# Nanobody interface changes against a Paraburkholderia response regulator receiver protein

Target, possibly a single domain of the protein: MATVLLVDDDAEALDAWSAVCAAGGYEVKTALDGKSALAQFMAAPVDVVVADWRMPVMSGSELCHRLRTLPGLADVAFILVSGEPSPPAFVSFDGFLRKPVDGAILLATMRRLLDDHVTHRALQRGGQP

Starting nanobody, numbered sequentially like the target: QVQLVESGGGLVQAGGSLRLSCAASGATSGLVQVTWFRQAPGKEREFVAAVDLIDGSTTYLPSVKGRFTISRDNAKNTVYLQMSSLKPEDTAVYYCGGWVAMDSDYTVFRRYWGQGTQVTVSS

Folding the sequences together gives this model.
């Protein structure tokens, strides 16, 4: 069972996304800002992060930057959600969903990225001495 | 699926020039943006330059603006990074990343990465 961390300063959006992801078979964690999300991730890493781009305290783009600096965890699957028409060039995240986000599309995007990351992680871990 | 392959890296003296290539193959019809990043040892991956393949606009890291030029050849599905006036601090592995629109309404995008090409600038 994969775990998702949903990050958005809109608690109603988090509740809706949580219900979609739980029905899709994910263990769900939530955070209302990037700072709380980072703290939760460091305490218990997850398989995929879905974050709204613009949030107070720490944006989704800053959260992604911070996660990419963590040793051994830098390639966690990261999806930005935004009202902007296209993904920002300067952030090293893996998927971008334009608002409004459809639940079926969210689940499909997470599954595709997790399938890619599982294969990648398996190859990396297979090198253990 | 989209594959990106970087080439053109190597050893060059400070003040010299290199041209990097990012060749795209596979299902490239949805490719909308190509971005160059670089990563020096012990450092995080850093944005360098991007080109929007729809409108042609370009963006540069301030420290490389005026020295680096990103361009494209649509006939070859290739994006270039022309690097001039190279400095030792430009030494890094250079990666290209490509954003691909996964749907016809442009609401879902996925990023693909190349394997990287080493650039070493000696003094």
């Amino acid at each position: 069972m994969a775990t998702v961390l949903l990050v958005d300063d809109d608690a109603e959006a988090l509740d809706a996304w949580s219900a979609v992801c739980a029905a899709g078979g994910y263990e769900v964690k939530t955070a209302l800002d990037g700072k709380s999300a980072l703290a939760q991730f460091m305490a218990a890493p997850v398989d995929v992060v879905v974050a709204d781009w613009r949030m107070p305290v720490m944006s989704g783009s800053e959260l992604c930057h911070r996660l990419r600096t963590l040793p051994g965890l830098a390639d966690v699957a990261f999806i930005l959600v935004s009202g902007e028409p296209s993904p920002p060039a300067f952030v090293s995240f893996d998927g971008f969903l334009r608002k409004p986000v459809d639940g079926a599309i969210l689940l499909a995007t997470m599954r595709r990225l997790l399938d890619d990351h599982v294969t990648h992680r398996a190859l990396q871990r297979g090198g253990q001495p | 699926q989209v594959q990106l392959v970087e080439s053109g890296g190597g050893l060059v003296q400070a003040g010299g020039s290199l041209r990097l290539s990012c060749a795209a193959s596979g299902a490239t019809s949805g490719l909308v943006q190509v971005t160059w990043f670089r990563q020096a040892p012990g450092k995080e991956r850093e944005f360098v330059a991007a080109v929007d393949l729809i409108d042609g606009s370009t963006t540069y890291l301030p420290s490389v603006k005026g020295r680096f030029t990103i361009s494209r050849d649509n006939a070859k599905n290739t994006v270039y990074l022309q690097m001039s006036s190279l400095k030792p601090e430009d030494t890094a592995v250079y990666y290209c990343g490509g954003w691909v629109a996964m749907d016809s309404d442009y609401t879902v995008f996925r990023r693909y990465w190349g394997q990287g090409t080493q650039v070493t600038v000696s003094s």

All structures and binding effects here are model predictions, untested by experiment.

## CDR3 along the target strand

T107S+R111E changes two CDR3 residues of the starting design, the initial reference. T107 pairs backbones with target R98, while R111 does so with target D94 and also hydrogen-bonds to the target's V91 backbone. The design ranks far worse. It has no reliable placement; repulsion between E111 and D94 may contribute, but neither change is isolated.

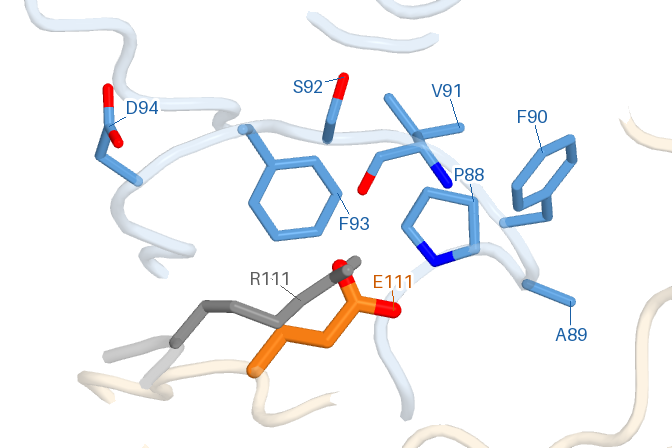
R111E near target V91 to D94, with the old side chain gray, the new one orange and target residues blue. These views use one predicted model apiece and draw its polar contacts as dashes; the text goes by what most predictions agree on, which may be fewer bonds.

V108Y+R110M replaces a valine touching target L97 and an arginine that meets target L113 and forms a salt bridge with D116. Predicted affinity is higher, and this becomes the reference. Y108 also reaches target I105, while M110 gives up the salt bridge and lies against R112 and L113. Added nonpolar contact plausibly outweighs the lost charge pair.

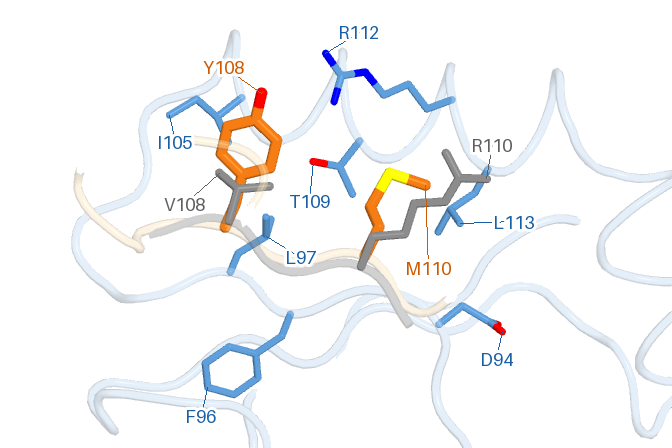
V108Y and R110M with target L97, I105, R112 and L113.

F109H alters a ring that rests on target P87 and F96 and pairs backbones with F96. The modelled interaction gets weaker. H109 keeps these contacts, but binder Y106 loses its hydrogen bond to target R98. A smaller, more polar ring probably suits this hydrophobic surface less well.

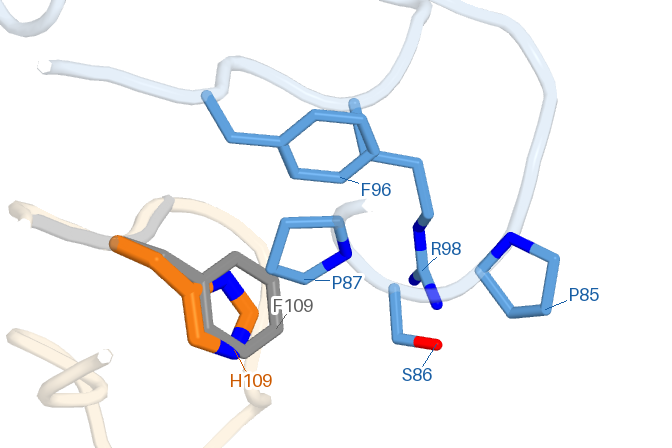
F109H beside target P87 and F96.

S104P changes a CDR3 residue with no persistent target contact. Computed binding is about the same, so the reference stays. P104 is also clear of the target, and binder W113 loses contact with target S92 at no evident cost.

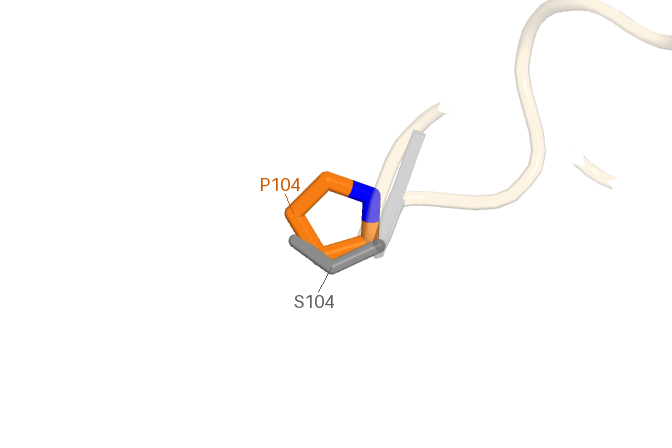
S104P, with no target residue near enough to show.

Y106N replaces a tyrosine whose link to target R98 is a backbone hydrogen bond. The ranking holds level, and the change is not kept. N106 retains the bond, suggesting that the aromatic ring is dispensable.

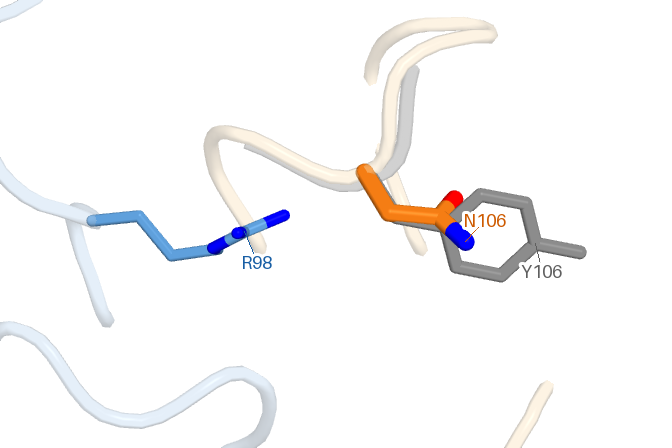
Y106N next to target R98.

T107D+F109D puts acids at the positions pairing with target R98 and F96. Computed binding goes down sharply. The model cannot settle on a complex, possibly because a carboxylate is a poor replacement for the ring against target P87 and F96, though D107 may share the cost.

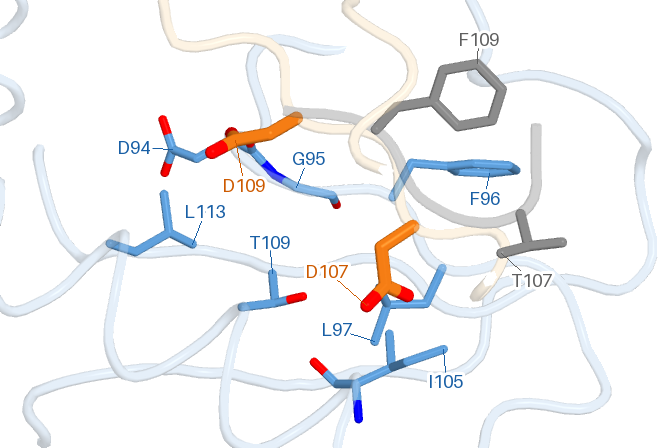
T107D and F109D overlaid on the reference pose, near target F96 and L97.

D105Y+Y108R+M110S alters an aspartate that grazes target R98, the tyrosine against target L97 and I105, and the methionine against R112 and L113. Predicted affinity is much lower. The binding position becomes uncertain, perhaps because charged and small polar side chains now face a largely nonpolar patch.

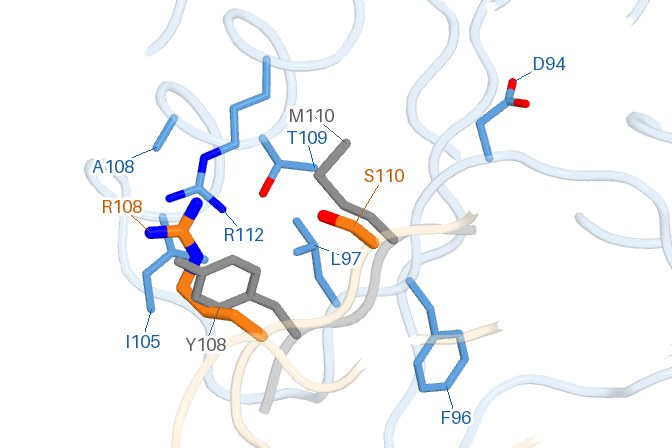
Y108R and M110S overlaid on the reference pose, near target L97, I105 and R112.

Y106G+Y108N+F109Y changes the residues meeting target R98, L97/I105 and P87/F96, respectively. This design ranks worse. N108 and Y109 keep their partners, but G106 loses the hydrogen bond and only brushes target P85 and R98. A looser backbone or the added polarity could be responsible.

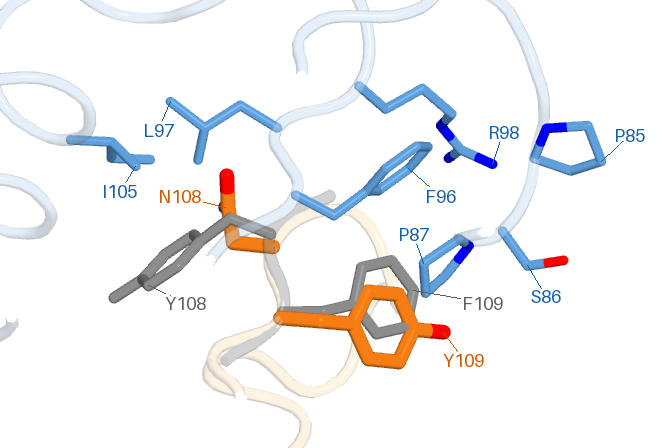
Y108N and F109Y with target P87, F96, L97 and I105.

W99F+Y106F+R111M alters the tryptophan lying across target P87 and F93 to F96, along with the residues bonded to R98 and D94. The modelled interaction gets far weaker. No dependable pose emerges. Shrinking the broad tryptophan ring is a plausible cause, although it is never tested alone.

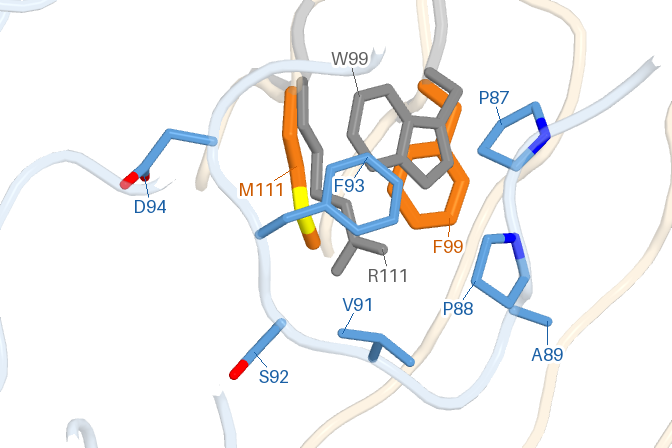
W99F and R111M near target P87, F93 and D94.

## CDR1 and CDR2

T35S+D52N changes a CDR1 threonine that skims target A89 and a CDR2 aspartate with no lasting target contact. Computed binding goes up, and both changes enter the reference. Neither new residue touches the target consistently, so the contacts leave the gain unexplained.

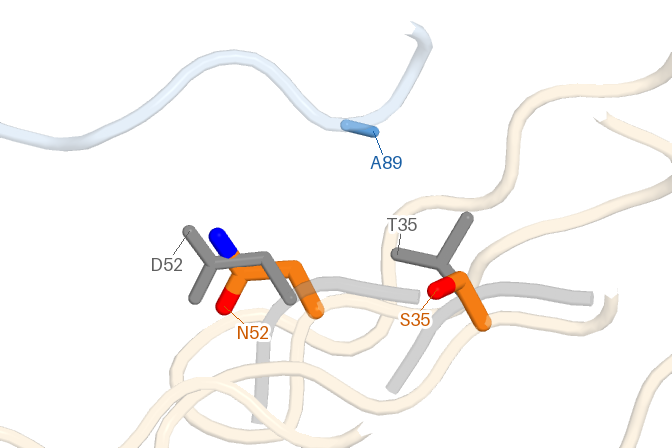
T35S and D52N with target A89.

## CDR3 near target D94 and R98

S104P+Y108V+R111I revisits the proline, restores valine where tyrosine meets target L97 and I105, and replaces the arginine now bonded to the target backbone at V91, F93 and D94. The design ranks better and becomes the reference. P104 stays off the target, and V108 touches only L97. I111 loses the bonds to V91 and F93 but still pairs with and rests against D94. Isoleucine's preference for an extended backbone may help, though the credit cannot be divided.

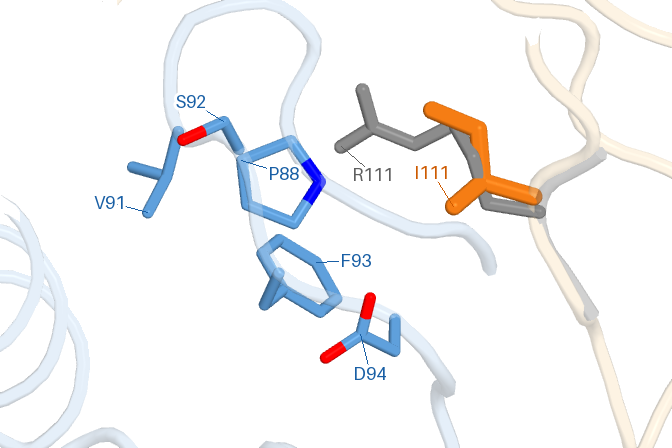
R111I beside target V91 to D94.

S35T+I111R reverts a serine now marginally touching target A89 and the isoleucine against target D94. Predicted affinity is lower. T35 makes the same faint contact, and R111 regains its bonds to target V91 and F93. Those bonds evidently do not ensure a gain, though either reversion could carry the loss.

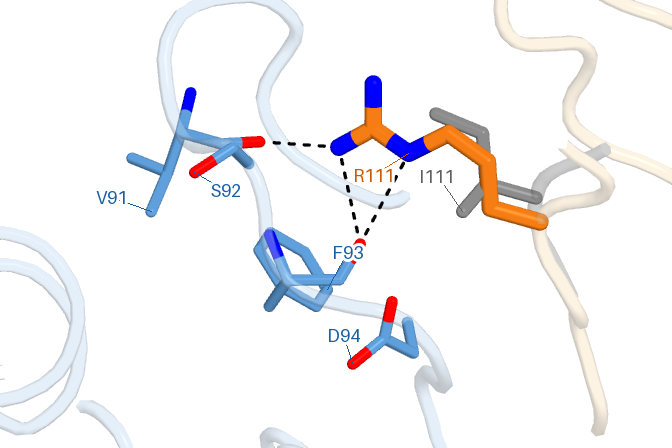
I111R with target V91, F93 and D94.

I111Q changes only the residue that pairs with and leans on target D94. The modelled interaction gets weaker. Q111 preserves the backbone pairing but loses the packing, which suggests that a compact, branched side chain fits here better than a flexible polar one.

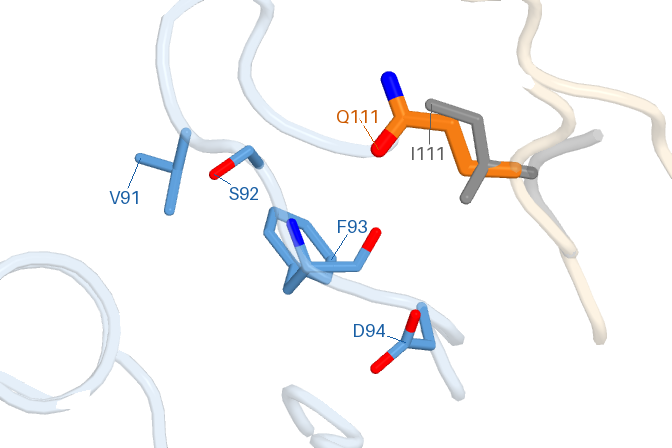
I111Q beside target D94.

Y106R again replaces the tyrosine with a backbone hydrogen bond to target R98. Computed binding goes up, making this the reference. R106 shows the same bond and no new partner. The contacts do not explain the improvement, and two arginines offer no charge complementarity.

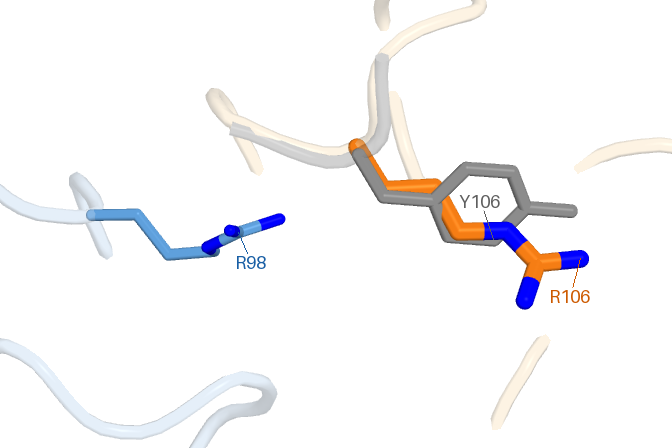
Y106R next to target R98.

T107W+F109Y enlarges the threonine paired with target R98 and the phenylalanine now touching target P87, F96 and R98. It ranks far worse. The nanobody cannot be placed with confidence. Y109 was compatible with a bound pose earlier, so bulk at 107 is the likelier cause, though unproven.

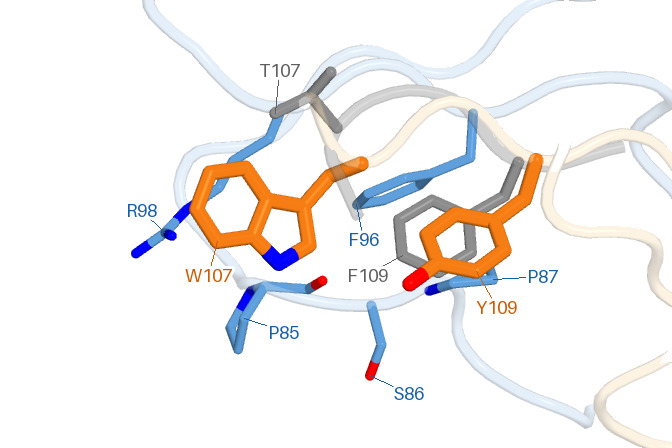
T107W and F109Y near target P87, F96 and R98.

## The complex and its preferred side chains

The best design carries T35S+D52N+S104P+Y106R+R110M+R111I. It ranks far better than the start, with a confidently predicted interface.

Its sequence: QVQLVESGGGLVQAGGSLRLSCAASGATSGLVQVSWFRQAPGKEREFVAAVNLIDGSTTYLPSVKGRFTISRDNAKNTVYLQMSSLKPEDTAVYYCGGWVAMDPDRTVFMIYWGQGTQVTVSS

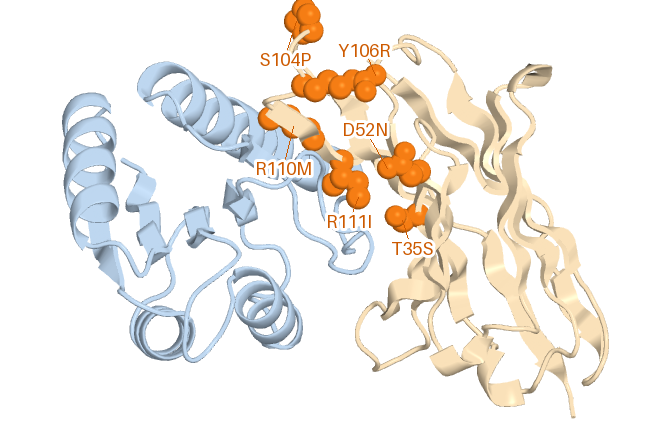
The final complex, with the target pale blue, the binder pale orange and side chains that differ from the start as orange spheres.

The predictions favor a CDR3 that runs along the target's D94 to R98 stretch, pairing backbones through binder positions 107, 109 and 111. Around that pairing they favor mostly nonpolar side chains: W99 and F109 over target P87 and F96, valine or tyrosine at 108 against L97, methionine at 110 against the helix bearing L113, and isoleucine at 111 against D94. Position 106 keeps its backbone bond with several side chains, and arginine ranks best.

Outside CDR3, binder Q33, F37, F47 and W113 cover target A89 to S92, and E44 meets T69; none of these is varied. S35 and N52 are favored as a pair, for unclear reasons.

The predictions argue against histidine at 109 and glutamine at 111. With less certainty, because the changes come in groups, they also disfavor replacing T107, shrinking W99, placing acids along the paired strand, and putting polar side chains at 108 or serine at 110.